Scientist: The target is a peptidylprolyl isomerase from Winogradskyella sp.

Target sequence: MKYLLSIILIVSIPFVTNAQDKAEEISPQLIEANANDITSEYNKKLFLTGVQLPLFKKKVSEFLYKAEGIKNSLSGKEKLDALYLLQTEEAKYMQDILTQTQYRQYLKLRSNIQPLERS

Starting minibinder: SVLARKHRAAERLIAVLRRLPPEAHKYIKGLRDAESVEELEDVLENIAEQYPGNAEVMRRIREVRNA

Predicted structure:
């Protein structure tokens, strides 16, 4: 148990560093367009304020950059596990941006708007 | 159905929102597009959170909830 959790943490830390390096090679315009689309889909249900909207979009952009690094470096189960952990971290930051009402709704919407795998 | 009754009641809430400044109009589509009672209640909770001191808005929300 201890060594299994340690292995996951060690892999996550170096991978996140490498993912950021690789993400710098990814089209920033595509990341921004995707972040706009994802944020727009959430905004239809969450009714984000003018203060919340840019903060929310910034976190979606950060998620997308890191997710691209994971996709470029991992495959199969390891990729999905890393993406799930990253999505959990994204939600932690969203909780600081959103109201309690919005956050509860955000959690319900994630599987439809930001699926980890195509259904 | 329950959802159909609540959608009909929501038309009075929509009329109130239309008379408010433009930032209120974003909820109108949410009210009309809700596909379940739970989704509709989620929209009502967002409206109530924005306009807790608006008696007309809160009255129309209660009508939708009670429909």
């Amino acid at each position: 148990m201890k060594y299994l959790l340690s292995i996951i943490l060690i892999v996550s830390i170096p991978f996140v560093t490498n993912a950021q390096d690789k993400a710098e090679e990814i089209s920033p315009q595509l990341i921004e367009a995707n972040a706009n689309d994802i944020t727009s889909e959430y905004n239809k249900k969450l009714f984000l304020t003018g203060v919340q909207l840019p903060l929310f979009k910034k976190k979606v952009s950060e998620f997308l950059y890191k997710a691209e690094g994971i996709k470029n470096s991992l495959s199969g189960k390891e990729k999905l596990d890393a993406l799930y952990l990253l999505q959990t971290e994204e939600a932690k930051y969203m909780q600081d941006i959103l109201t309690q009402t919005q956050y509860r709704q955000y959690l319900k919407l994630r599987s439809n708007i930001q699926p980890l795998e195509r259904s | 159905s329950v959802l159909a009754r609540k959608h009909r009641a929501a038309e009075r809430l929509i009329a109130v929102l239309r008379r408010l400044p433009p930032e209120a109009h974003k909820y109108i589509k949410g009210l009309r597009d809700a596909e379940s009672v739970e989704e509709l209640e989620d929209v009502l909770e967002n409206i109530a959170e924005q306009y807790p001191g608006n008696a007309e808005v809160m009255r129309r929300i209660r009508e939708v909830r009670n429909a």

Colleague: Every structure and binding outcome here comes from computational prediction, and none is measured.

Scientist: How do the binder mutations Y27->F and D42->E together affect affinity?

Colleague: Predicted affinity decreases. Either ring at 27 rests against target F47. The longer E42 keeps the salt bridge to target K108 and still hydrogen-bonds to Q105, though no longer through its backbone. Binder Q50 gains a hydrogen bond to the F47 backbone. These small shifts don't explain the decline.

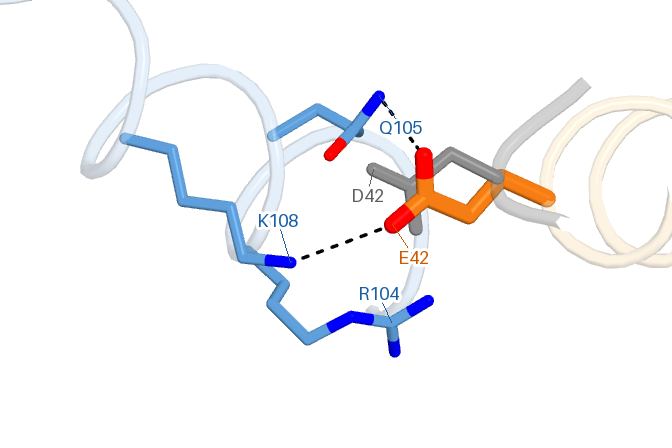
D42->E near target R104, Q105 and K108, with the old side chain gray, the new one orange and target residues blue. Throughout, dashed lines are the polar contacts of just the one model drawn; some don't hold up in repeat predictions, and the text doesn't count them.

Scientist: Up, down or flat: binding after E49->L?

Colleague: Predicted sharply down, with no reliable bound arrangement. The parent's glutamate hydrogen-bonds to target T99 and T101. Leucine cannot accept hydrogen bonds from threonine hydroxyls, which probably accounts for the loss.

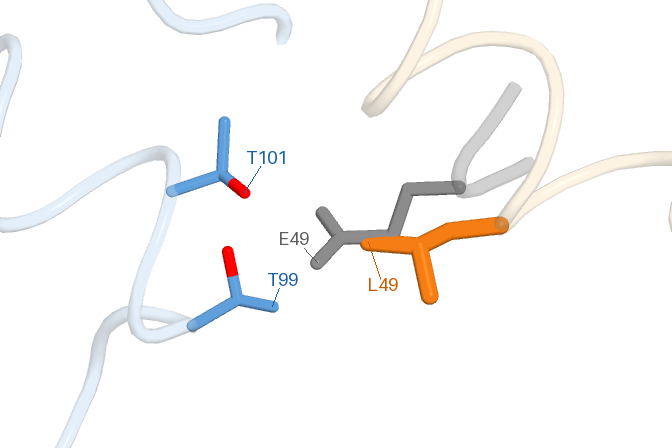
E49->L beside target T99 and T101.

Scientist: Does E39->F leave binding intact?

Colleague: No, it is predicted to impair binding severely, and the binder's placement becomes uncertain. E39 forms a salt bridge with target K45, and an uncharged ring likely makes a poor substitute.

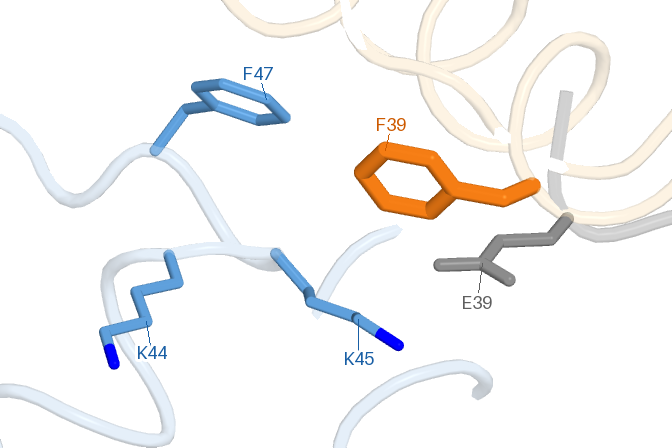
E39->F near target K44, K45 and F47.

Scientist: What is the effect of K26->D with V43->I?

Colleague: Expected affinity decreases greatly, and no trustworthy complex emerges. Both original residues lie against target F47. Aspartate lacks lysine's long carbon chain, while isoleucine adds bulk, so either could disturb the fit around that ring.

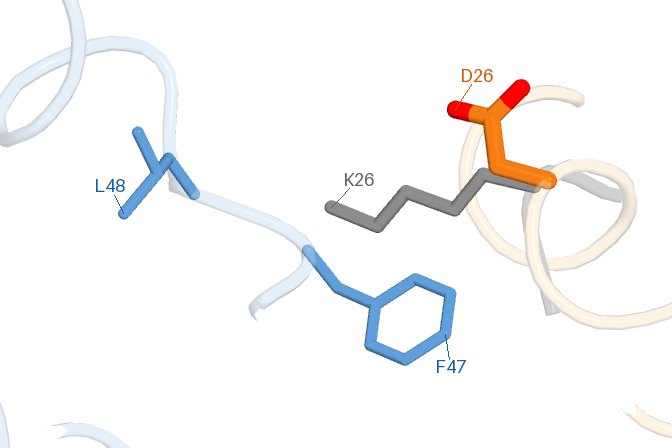
K26->D laid onto the parent's pose, near target F47 and L48.

Scientist: Up, down or flat after E39->V and E49->R?

Colleague: Far down in the prediction, without a dependable pose. Valine cannot pair with target K45, and arginine puts a hydrogen-bond donor where an acceptor met the target's threonines. Their separate costs are unknown.

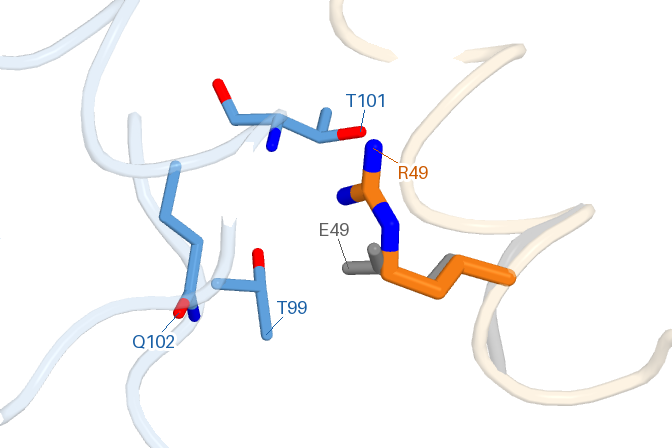
E49->R laid onto the parent's pose, near target T99, T101 and Q102.

Scientist: Does binding survive K26->R with E49->M?

Colleague: Predicted binding is badly impaired. R26 stays against target F47 and adds a hydrogen bond to its backbone, but M49 only grazes target T99 and T101. Given the leucine result, I suspect the missing glutamate hydrogen bonds.

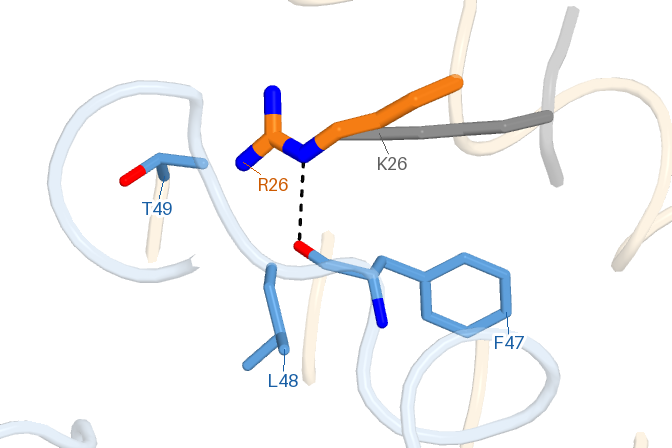
K26->R beside target F47, L48 and T49.

Scientist: How does E49->K alone affect affinity?

Colleague: Computed affinity drops steeply, and the docking is unreliable. Lysine is long and polar, but cannot accept hydrogen bonds as glutamate does from target T99 and T101. Polarity alone seems insufficient.

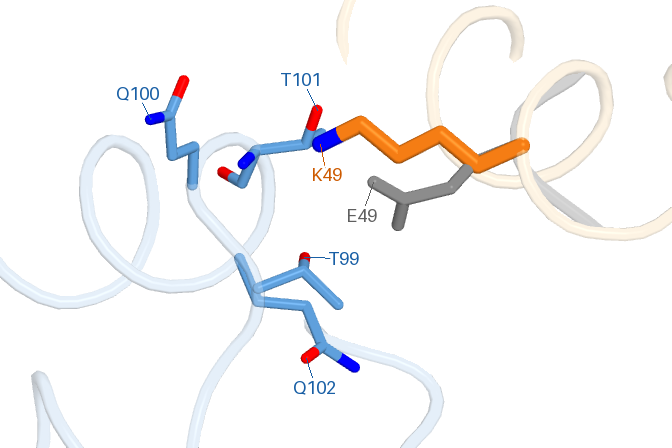
E49->K laid onto the parent's pose, near target T99, Q100, T101 and Q102.

Scientist: Which way does binding go with E39->Q and E49->M?

Colleague: Far down, by prediction, with no settled pose. Glutamine keeps glutamate's shape but loses the charge that pairs with target K45. Methionine again removes the carboxylate facing the target's threonines, so neither can be blamed alone.

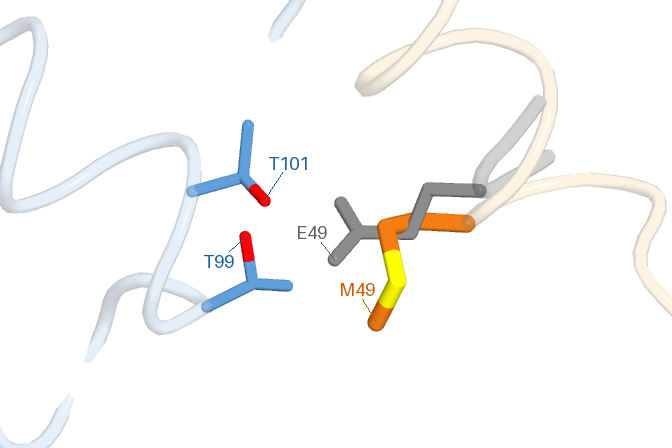
E49->M beside target T99 and T101.

Scientist: Do Y27->F and R62->E leave binding intact?

Colleague: Yes, and they are predicted to improve it, so this becomes the parent. F27 lies against target F47 as tyrosine did, and binder Q50 gains a hydrogen bond to that residue's backbone. Position 62, in the fourth helix, has no lasting target contact before or after. The Q50 bond also appears in the first round, which fares worse, so the contacts don't explain this gain.

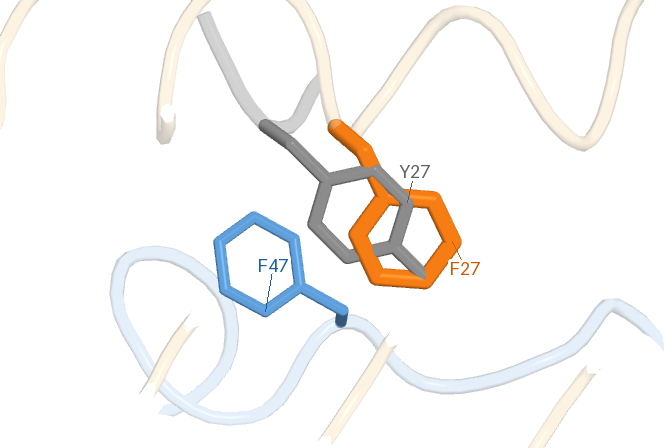
Y27->F beside target F47.

Scientist: What does Q50->M do to affinity?

Colleague: Predicted affinity decreases greatly. Q50 hydrogen-bonds to the target's F47 backbone and touches T49, whereas methionine holds no stable contact. Binder D42 regains a backbone hydrogen bond to target Q105, apparently too little to compensate. This loop edge may suit a polar amide.

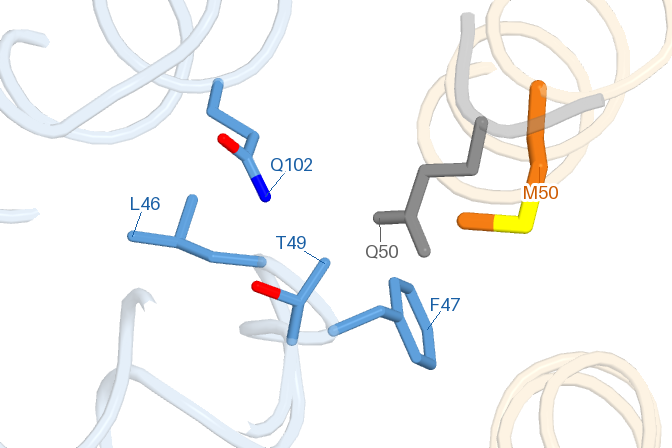
Q50->M near target L46, F47, T49 and Q102.

Scientist: Up, down or flat for E23->R with D33->E?

Colleague: Steeply down in the model. E23, in the second helix, touches target T49 and hydrogen-bonds to the G50 backbone, and arginine keeps neither contact. Position 33 engages the target in neither form, making 23 the likelier cause, though it isn't isolated.

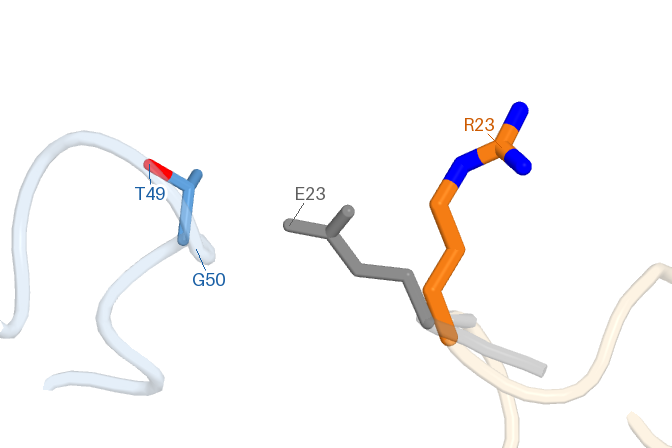
E23->R near target T49 and G50.

Scientist: Does binding hold with E39->Q and E45->K?

Colleague: No, the prediction is much weaker binding and no credible placement. Binder E39 pairs with target K45, while binder E45 pairs with target R104 and leans on T101. Both salt bridges become impossible, and the new lysine may also repel R104.

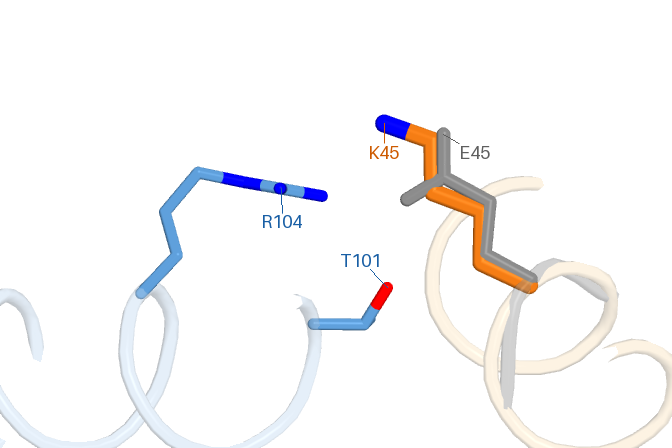
E45->K laid onto the parent's pose, near target T101 and R104.

Scientist: What is the effect of E39->Y?

Colleague: Expected affinity decreases. Tyrosine lies against target K45 in place of the salt bridge, so packing seems not to replace charge pairing. Phenylalanine fares worse on the earlier parent, a difference the contacts leave unexplained.

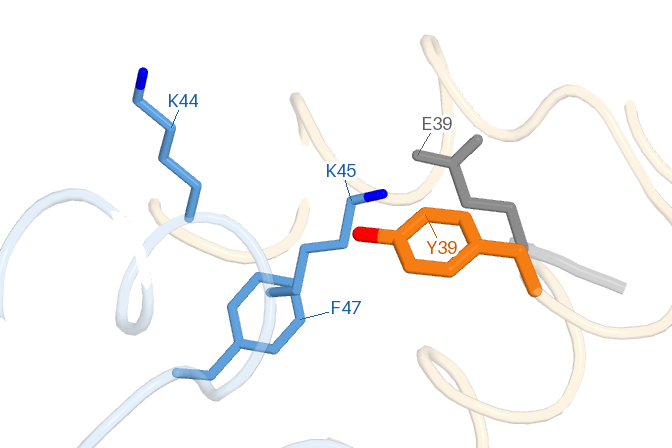
E39->Y near target K44, K45 and F47.

Scientist: Up, down or flat after E49->L and Q50->F?

Colleague: Predicted far down, with no convincing complex. In this parent, E49 hydrogen-bonds to target T99 and T101, including the T101 backbone, and Q50 bonds to the F47 backbone. Neither hydrophobic side chain can make those bonds, which likely matters.

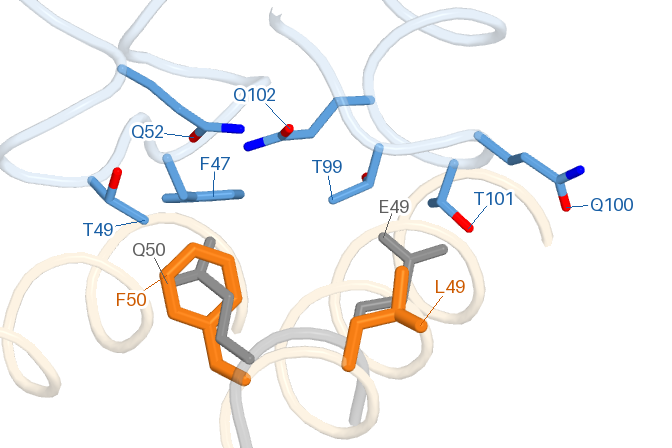
E49->L and Q50->F near target F47, T49, T99 and T101.

Scientist: Does N46->L leave binding intact?

Colleague: Yes, predicted binding improves, and the mutation is kept. Asparagine, in the third helix, touches target F47 and hydrogen-bonds to Q105. Leucine gives up that bond but nestles among the target's own L46, F47, T101, Q102 and Q105. Binder D42 recovers its backbone bond to Q105, while binder K26 and Q50 lose bonds to the backbones of target L48 and F47. Broader packing plausibly outweighs those losses, which also suggests the Q50 bond is dispensable here.

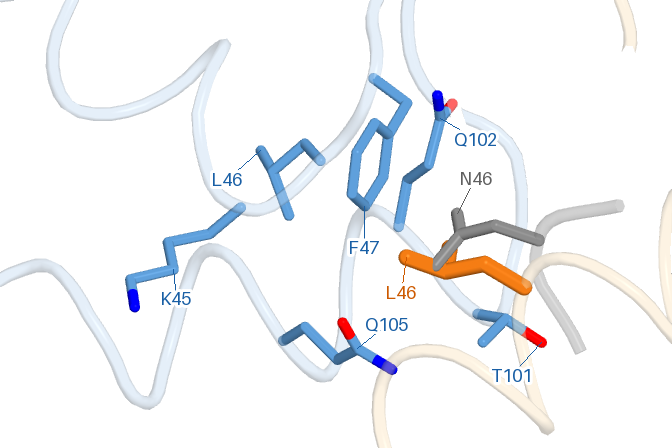
N46->L among target K45, L46, F47, T101, Q102 and Q105.

Scientist: How do F27->Y and V37->P affect affinity?

Colleague: Predicted affinity increases, giving a new parent. The restored tyrosine rests on target F47 just as phenylalanine does, and neither residue at 37 keeps contact with the target. Proline might steady the start of the third helix, but the contacts offer no explanation, and neither mutation can take sole credit.

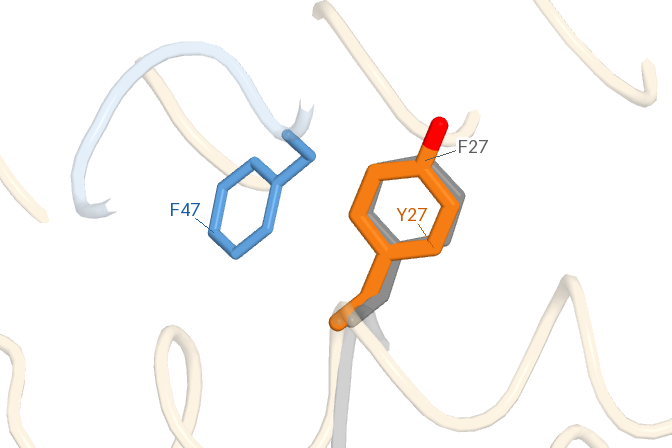
F27->Y beside target F47.

Scientist: Which way does binding go after K26->L and E49->Y?

Colleague: Far down in the prediction, and the pose is unreliable. Leucine cannot make K26's hydrogen bond to the target's F47 backbone. Tyrosine puts a bulky ring where a carboxylate bonded to target T99 and T101. Either change could contribute.

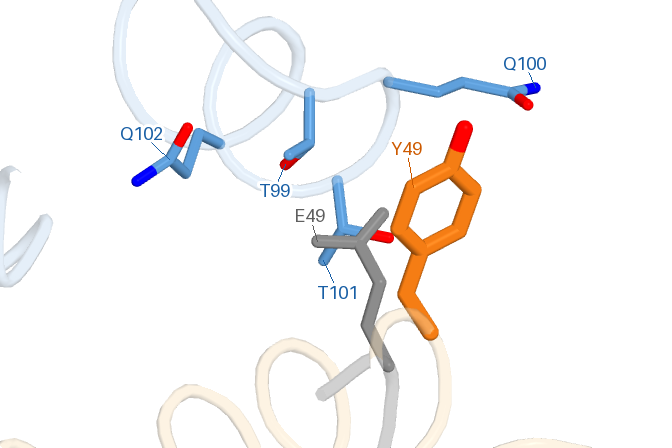
E49->Y laid onto the parent's pose, near target T99, Q100, T101 and Q102.

Scientist: Which design comes out best overall?

Colleague: The current parent, which carries V37->P, N46->L and R62->E, with tyrosine back at 27. It is predicted to bind far better than the start, and its modelled interface is confident.

Final sequence: SVLARKHRAAERLIAVLRRLPPEAHKYIKGLRDAESPEELEDVLELIAEQYPGNAEVMRRIEEVRNA

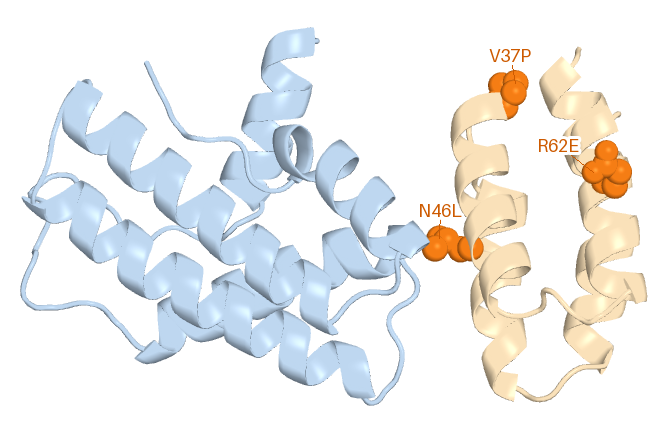
The final complex, with the target pale blue, the binder pale orange and side chains that differ from the start as orange spheres.

Scientist: So what does this target want from a binder?

Colleague: The predictions favor nonpolar packing around target F47, supplied by the binder's K26 carbon chain, an aromatic ring at 27, V43 and leucine at 46. That leucine is the only gain traced to a single mutation.

Around this patch they favor acidic side chains on the third helix: binder E39 for target K45, D42 for K108, E45 for R104, and E49 to hydrogen-bond with T99 and T101. The evidence is clearest at 39 and 49, where single replacements lower predicted binding, while 42 and 45 change only in pairs. Binder Q50 and, less certainly, E23 also look worth keeping near the target's F47 to G50 stretch.

They argue against swapping those polar residues for hydrophobic or positive ones, above all at 49, where every variant that replaces the glutamate is predicted to bind far worse.